Reshaping a minibinder against 4-phosphoerythronate dehydrogenase

The starting design is a 67-residue minibinder that lays five β-strands against helices and loops of its target, 4-phosphoerythronate dehydrogenase. All structures and outcomes here are model predictions, untested by experiment.

Target sequence: MSKIVILESLGISAEELAARKAPFEAQGHTFAEFARSTDPAVLADEAKDADALILANMPLPGAVIEGCDKLKFIDVAFTGVDHIGLDAARAKGITVSNASGYSNEAVAELVLGMALSLSRNLTAVEQRCRDGKTKDGLVGFELAGKTVGIVGLGKIGSRTAELFHALGCPILAHSRTVHADAPDYVRQVSLEDLLAQSDLVVLHCPLNDSTRGMINAEKLAMMKSTALLINVARGPVVVAGDLADALDQGVIAGAGIDVFDKEPPLDAGEPLLHCKNCLVTPHVAFATRESMTLRAEIVFDNLAAWLAGHPKNVVL

Starting design: SFLPKFEKDGNTYVLKLFFLEDDGSYRIYKFTYTFSDDGSFVLDFAYIYRASDGSAFRYKATYRYER

Predicted starting complex, target first:
Amino acid sequence: MSKIVILESLGISAEELAARKAPFEAQGHTFAEFARSTDPAVLADEAKDADALILANMPLPGAVIEGCDKLKFIDVAFTGVDHIGLDAARAKGITVSNASGYSNEAVAELVLGMALSLSRNLTAVEQRCRDGKTKDGLVGFELAGKTVGIVGLGKIGSRTAELFHALGCPILAHSRTVHADAPDYVRQVSLEDLLAQSDLVVLHCPLNDSTRGMINAEKLAMMKSTALLINVARGPVVVAGDLADALDQGVIAGAGIDVFDKEPPLDAGEPLLHCKNCLVTPHVAFATRESMTLRAEIVFDNLAAWLAGHPKNVVL
Amino acid sequence: SFLPKFEKDGNTYVLKLFFLEDDGSYRIYKFTYTFSDDGSFVLDFAYIYRASDGSAFRYKATYRYER
């Protein structure tokens, strides 16, 4: 018998949540559910007696994990796990699973939407009809035939590559290790070659010591002056001030940014809110009805697998 | 360190120069030459200097050259 604590909403209805809990409750397991909190004392009280925790993108500090004497499993309803105090989890022998694959379609489709919005000037041209004006000065360009560079060739990056390949885009990719199973249409290159050759650069890499600040002024200068940068990975992969400088001075042509150094709501001083040609969205790449349902399915499948002694989607 | 980049698209030629100093300060120069059929051209110049203390200087100018 295990106590499972859900520390924040999974974005599904009460009816769906009840249905997904029922098989576990029938086996004698218990659930407690709480609203999202940023207060470590609240989290410590909510989590203290849990055998397993379920959460999404809410920060879970290592100090809270350190106070969990019974905790054996953390089930993250998100792909990235950098918001989890992983050093504390590792030190306590806690298994951590993620919701790998839940947002592959949603994130790849937002990248496509951002790319089309930027290439076709959608924000500006949509306003032209309302203002009684024309397309004058807003001729766009086609994505077909443009080289797309994918930084990070995991499940999401591979889906993004597939979508742009279907549009007729040559695909370059870069990751720390060569992916022997990549499709034949993906040419794996160095980061510098990818930046120099791509018309669109899409970031899908995790945040770690090797990727923090990876896209800085020097890297941006390697890009084509006509190139677009899309970040749907993690904000700190890009040096925000350097990107704002590059956009304002035309070092690159534009950017689509869904992630920031601070999780939205953003400070009014965020440089990417005040530079030219930067399409910004408030961390919504994952946020579709389909992805919310799928991540709940994956999270409860992860829980069942862990309880059976065969944990899946393990990242720690 | 020093990084040049040259680009060509139709009648437009872009040269970008990136300089990084030991103290972390950097400069980017961008020269954009747009040629007309008569051999005249426009130079659009953009520049940023980012000092090691985080302060910045930016400059843009357009120069016109007749054949």
């Amino acid at each position: 018998m295990s106590k499972i604590v859900i520390l924040e909403s999974l974005g599904i209805s009460a009816e769906e949540l009840a249905a997904r809990k029922a098989p576990f409750e029938a086996q004698g397991h218990t659930f407690a559910e709480f609203a999202r909190s940023t207060d470590p004392a609240v989290l410590a009280d909510e989590a203290k007696d849990a055998d397993a925790l379920i959460l999404a993108n809410m920060p879970l500090p290592g100090a809270v994990i350190e106070g969990c004497d019974k905790l054996k499993f953390i089930d993250v309803a998100f792909t990235g796990v950098d918001h989890i105090g992983l050093d504390a989890a590792r030190a306590k022998g806690i298994t951590v699973s993620n919701a790998s694959g839940y947002s592959n379609e949603a994130v790849a489709e937002l990248v496509l939407g951002m790319a089309l919005s930027l290439s076709r000037n959608l924000t500006a041209v949509e306003q032209r009809c309302r203002d009684g004006k024309t397309k004058d000065g807003l001729v766009g360009f086609e994505l077909a035939g443009k080289t797309v560079g994918i930084v990070g060739l995991g499940k999401i990056g591979s889906r993004t590559a597939e979508l742009f390949h279907a549009l007729g885009c040559p695909i370059l990719a870069h990751s720390r290790t060569v992916h022997a199973d990549a499709p034949d249409y993906v040419r794996q290159v160095s980061l510098e070659d990818l930046l120099a050759q791509s018309d669109l650069v899409v970031l899908h890499c995790p945040l770690n010591d090797s990727t923090r600040g990876m896209i800085n002024a020097e890297k941006l200068a390697m890009m084509k002056s006509t190139a677009l940068l899309i970040n749907v990975a993690r904000g700190p992969v890009v040096v925000a001030g350097d990107l704002a400088d590059a956009l304002d001075q035309g070092v690159i042509a534009g950017a689509g940014i869904d992630v920031f150094d601070k999780e939205p709501p953003l400070d009014a001083g965020e440089p990417l809110l005040h530079c030219k040609n930067c399409l910004v969205t408030p961390h919504v790449a994952f946020a579709t009805r389909e992805s919310m349902t799928l991540r709940a399915e994956i999270v409860f499948d992860n829980l069942a697998a862990w309880l059976a002694g065969h944990p899946k989607n393990v990242v720690l | 360190s020093f990084l040049p980049k040259f680009e060509k698209d139709g009648n437009t030629y872009v040269l970008k120069l990136f300089f990084l100093e030991d103290d972390g300060s950097y400069r980017i120069y961008k020269f954009t030459y747009t040629f007309s059929d008569d051999g005249s051209f426009v130079l659009d110049f953009a520049y940023i200097y980012r000092a090691s203390d985080g302060s910045a200087f930016r400059y843009k100018a357009t120069y016109r050259y007749e054949r």

Below, residues numbered above 67 belong to the target and the rest to the binder. The first strand runs along the target's Met223–Thr226 loop, while Lys16 and Lys30 reach the backbone of a second loop, at Val251 and Gly250. Phe18 rests on the helix carrying Ala217 and Ala221, and Tyr26, Arg50 and Arg58 engage Asp245 on another helix. Each step makes one or more swaps in the best design so far, called the parent.

The first step is D9H, where Asp9 has no stable contact with the target. Predicted affinity stays level, and the parent is kept. His9 touches Thr226, a contact that seems to add little.

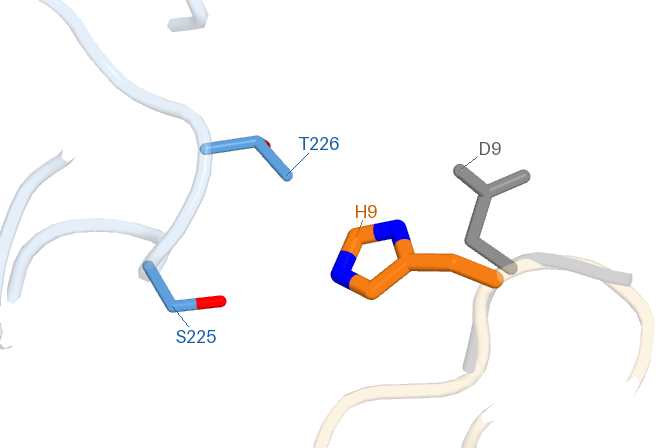
D9H near target Ser225 and Thr226, with the old side chain gray, the new one orange and target residues blue. Dashes in these pictures mark polar contacts in a single prediction; the text goes by what most predictions agree on, which may be fewer bonds.

Next comes E7G/F18I/L20Q. Glu7 lies against Lys224 and hydrogen-bonds to the backbone and side chain of Ser225, Phe18 covers Ala217, Glu218 and Ala221, and Leu20 grazes Glu218. The variant is predicted to be a much worse binder. It finds no reliable placement, plausibly because a polar anchor and an aromatic surface disappear together.

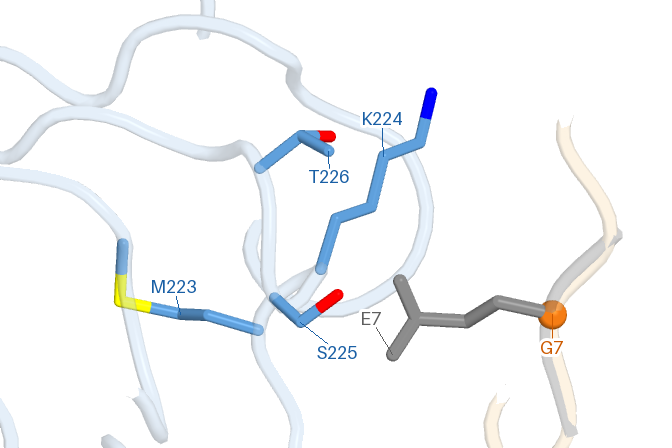
E7G overlaid on the parent's pose, beside target Lys224 and Ser225.

In K5R/I28F, the outgoing Lys5 hydrogen-bonds to the Ala196 backbone and lies along Met222 to Lys224, while Ile28 touches Val251. Of the two designs, the better predicted binder is the variant, which becomes the parent. Arg5 keeps the Ala196 bond and adds one to the Met222 backbone, as suits a guanidinium group with several donors. Phe28 still meets Val251, though Lys16 stops packing there. Neither swap can be credited alone.

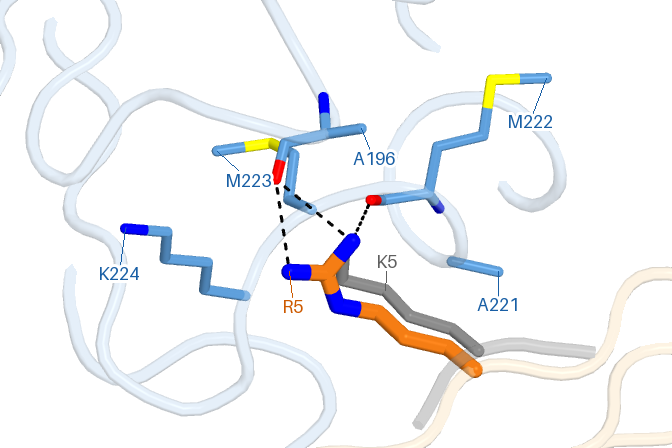
K5R with target Ala196 and Ala221 to Lys224.

E7Q puts an amide in place of the carboxylate that holds Ser225. Predicted affinity falls sharply, and the binding mode becomes uncertain. Since glutamine is nearly the same size, the loop probably needs glutamate's charge or its two accepting oxygens.

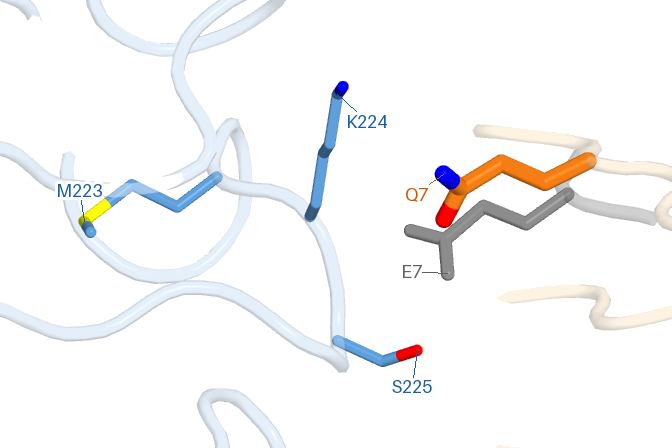
E7Q beside target Met223, Lys224 and Ser225.

E7R exchanges the same Ser225 partner for a longer, positive side chain. The prediction is a far weaker binder, without a dependable pose. Arginine's side chain cannot accept those hydrogen bonds and may also repel Lys224.

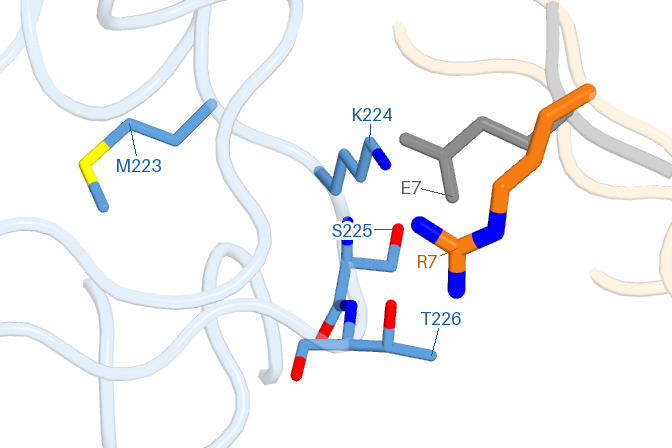
E7R overlaid on the parent's pose, along target Met223 to Thr226.

R5D replaces the arginine bonded to the Ala196 and Met222 backbones. Between parent and variant, the prediction strongly favors the parent. The variant cannot be placed with confidence, likely because aspartate is short and has no hydrogen to donate to backbone carbonyls.

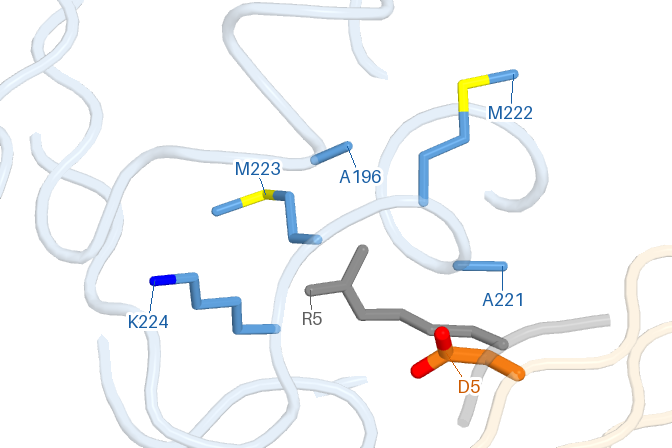
R5D with target Ala196 and Ala221 to Lys224.

R5M/F28M/K60L changes that arginine, the ring on Val251, and Lys60, which bonds to the Asp248 backbone and touches Gln249 close to Lys276. Computed affinity drops steeply. Met5 only touches Met222, Met28 meets Ala221 and Val251, and Leu60 rests on Gln249. Losing Arg5's hydrogen bonds is one plausible cause, although the swaps are not separated.

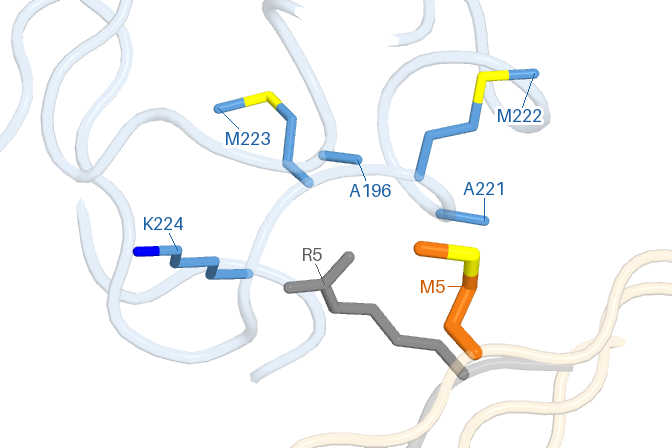
R5M with target Ala196 and Ala221 to Lys224.

D9H is now tried on the current parent, where Asp9 still lacks a steady partner. The change is predicted to be neutral and is not carried forward. His9 again reaches Thr226 without evident benefit.

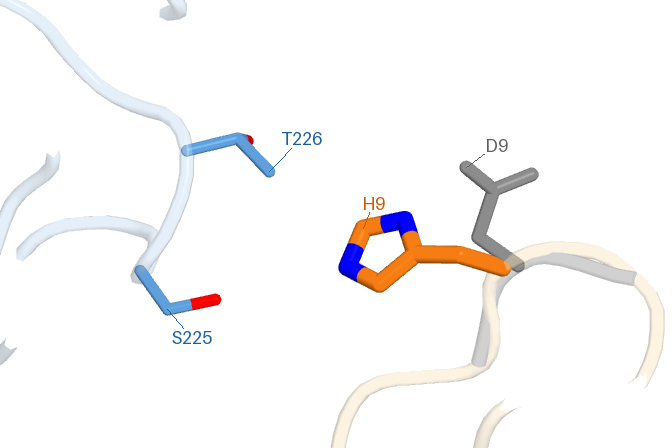
D9H beside target Ser225 and Thr226.

In I48L/R58L, Ile48 starts against Asp245 and Gln249, and Arg58 forms a salt bridge with Asp245. Neither design is the clearly better predicted binder, so the parent stays. Leu48 keeps the Asp245 contact and Leu58 touches Gln249. The lost bridge may be dispensable because Arg50 also pairs with Asp245, or it may be offset by a regained bond from the Tyr47 backbone to Gln249.

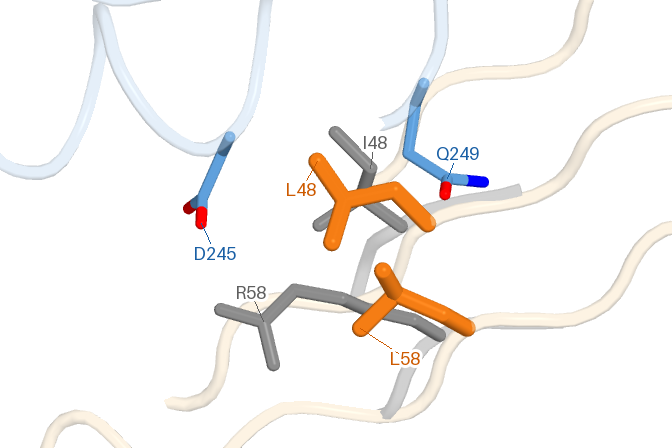
I48L and R58L with target Asp245 and Gln249.

K60E reverses the charge of the lysine that bonds to the Asp248 backbone near Lys276. Predicted affinity rises, and the variant becomes the parent. Glu60 gives up that bond but forms a salt bridge with Lys276, so replacing repulsion with attraction is the likely reason. Elsewhere, Phe28 gains contact with Ala217 and Ala221, and Lys16 settles back against Val251.

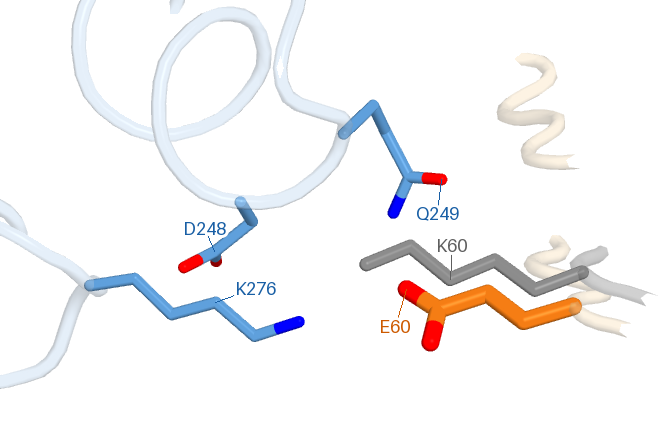
K60E with target Asp248, Gln249 and Lys276.

R5D/K16R/L20F alters Arg5, bonded to Ala196 and Met222, Lys16, bonded to the Met223 and Val251 backbones, and Leu20, at the edge of Glu218. The result is expected to bind much more weakly. The binder shifts: Asp5 has no steady partner, Arg16 bonds to the Gln249 and Gly250 backbones, and Phe20 covers Ala217 and Glu218. Leu3 and Glu7 both lose contacts, suggesting that the first strand has loosened.

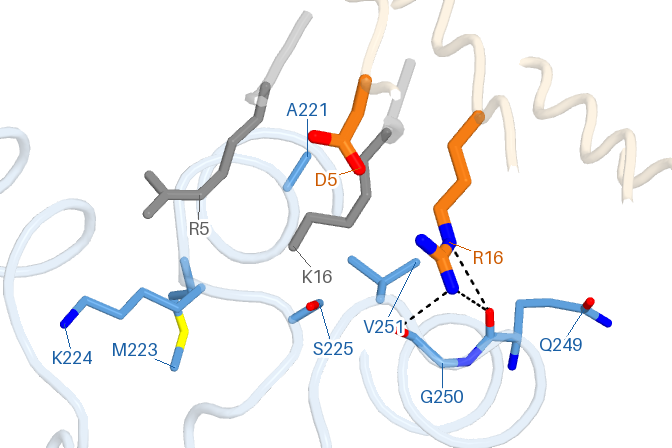
K16R and R5D with target Met223 to Ser225 and Gln249 to Val251.

The next step is F28V/Y59F/E60K. Phe28 now sits among Ala217, Ala221, Asp245, Ala246 and Val251, Tyr59 brushes Gln249, and Glu60 pairs with Lys276. Of the two, the parent is by far the better predicted binder. Val28 scarcely reaches Val251, and Lys60 again faces a like charge. Both probably hurt, despite a new bond from the Phe59 backbone to Gln249.

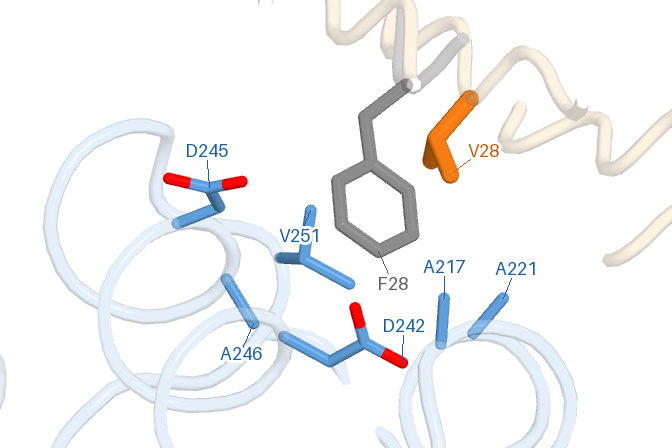
F28V among target Ala217, Ala221, Asp245, Ala246 and Val251.

L3P/L20I swaps Leu3, which rests on Ala221 and Met222, and Leu20, which skims Glu218. Modelled affinity falls a long way, and no convincing pose emerges. Proline is the likelier cause, since it lacks a backbone NH and tends to distort strands, but it is not tested alone.

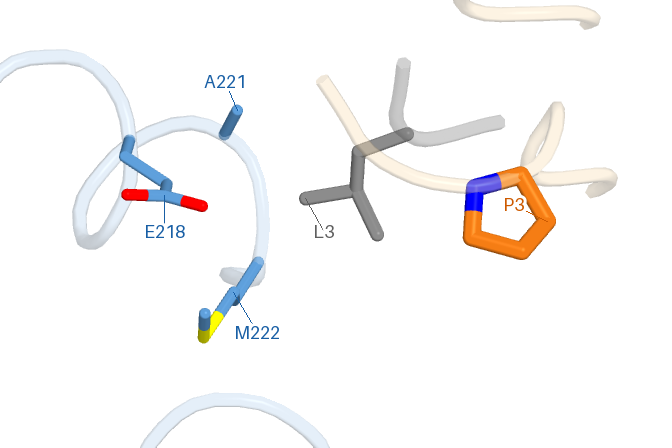
L3P overlaid on the parent's pose, near target Glu218, Ala221 and Met222.

L3A/F18Y/I48Y changes two residues lying on the Ala221 helix and the isoleucine against Asp245 and Gln249. The prediction points to a much poorer binder, whose placement is unresolved. Alanine may remove useful packing while the tyrosines crowd their sites, though there are no contacts to confirm this.

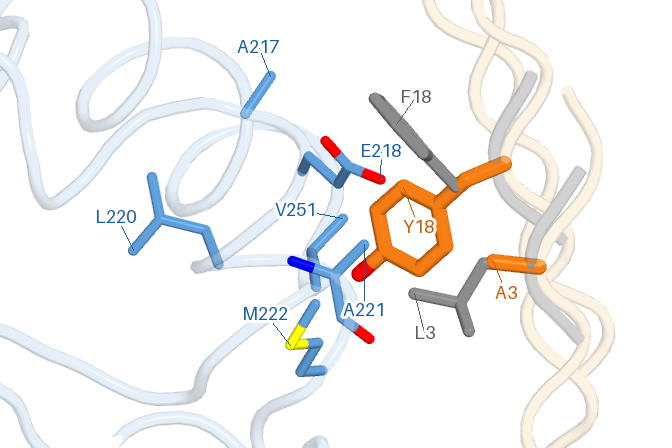
F18Y and L3A overlaid on the parent's pose, near target Ala217, Glu218, Ala221 and Met222.

L20R puts a positive charge where leucine only brushes Glu218. The better predicted binder of the pair is the parent. Arg20 does form a salt bridge with Asp242, so the contacts do not explain the loss.

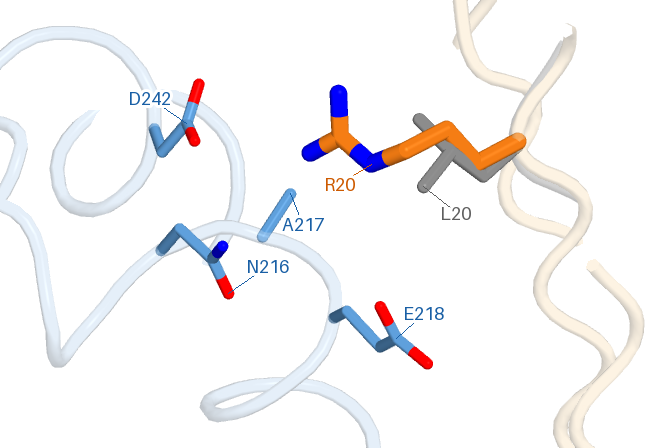
L20R with target Asn216, Ala217, Glu218 and Asp242.

F28Y/K30L/A61F involves the ring between the two target helices, Lys30, which bonds to the Gly250 backbone, and Ala61, which has no lasting target contact. Predicted affinity rises, and all three swaps are carried forward. Tyr28 keeps the ring's packing and adds a hydrogen bond to the Ala217 backbone. Leu30 touches Gly250 without bonding, Phe61 makes no steady contact, and the Glu60 salt bridge is lost. The new hydroxyl is an appealing explanation, but its effect is not isolated.

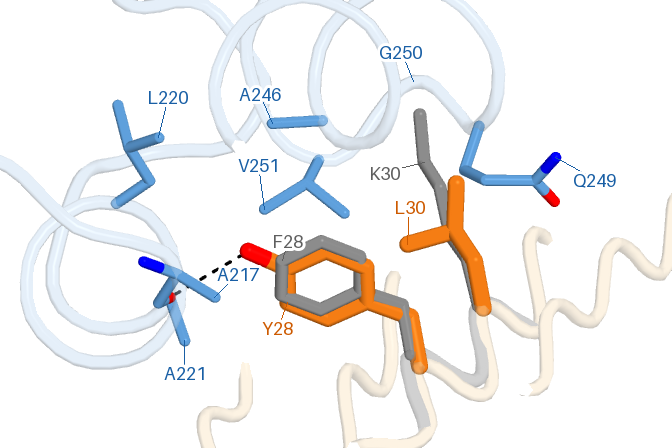
F28Y and K30L with target Ala217, Ala221, Ala246, Gly250 and Val251.

R5F/K16N/L30H replaces the two donors that hold the backbone at Ala196, Met222, Met223 and Val251, along with the leucine on Gly250. The variant is expected to be a far worse binder, and it has no trustworthy pose. Phenylalanine cannot make arginine's hydrogen bonds, and asparagine is probably too short to stand in for lysine.

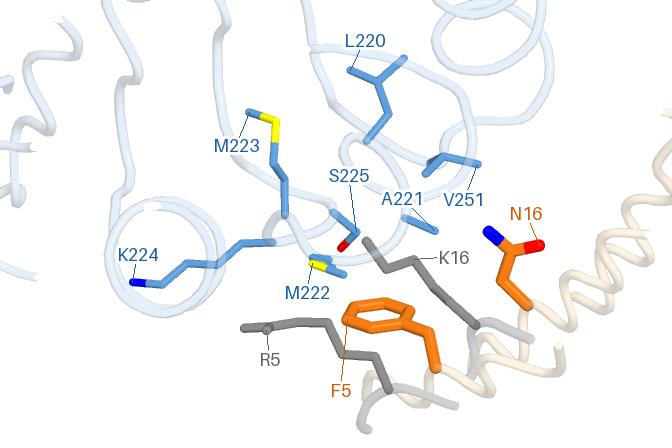
K16N and R5F with target Leu220 to Ser225 and Val251.

The best design overall is therefore the starting sequence with K5R/I28Y/K30L/K60E/A61F. It is predicted to bind far better than the start, through a confidently modelled interface.

Final design: SFLPRFEKDGNTYVLKLFFLEDDGSYRYYLFTYTFSDDGSFVLDFAYIYRASDGSAFRYEFTYRYER

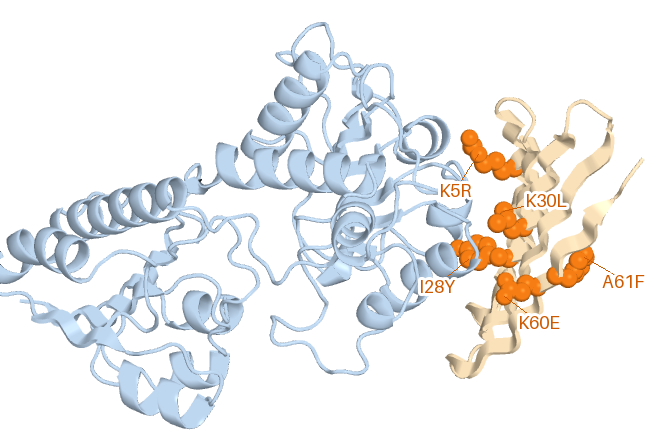
The final complex, with the target pale blue, the binder pale orange and side chains that differ from the start as orange spheres.

Against this target, the predictions favor side chains that hydrogen-bond to exposed backbone: arginine at binder position 5 for Ala196 and Met222, glutamate at 7 for Ser225, and lysine at 16 for Met223 and Val251. Single swaps support the first two, while position 16 changes only in combinations. The favored designs also carry an aromatic ring at 28 over the target's alanines and Val251, with Leu3 and Phe18 covering the Ala221 helix. Tyr26 and Arg50 engage Asp245 but are never varied. Glutamate is preferred to lysine at 60, perhaps mainly because it avoids repelling Lys276, since its salt bridge does not persist.

The predictions argue against neutralizing or reversing the charge at 7, removing the donors at 5 and placing arginine at 20. Less directly, they disfavor a small side chain at 28 and proline or alanine at 3. An extra contact at the rim, even a salt bridge, is not enough by itself to improve predicted binding.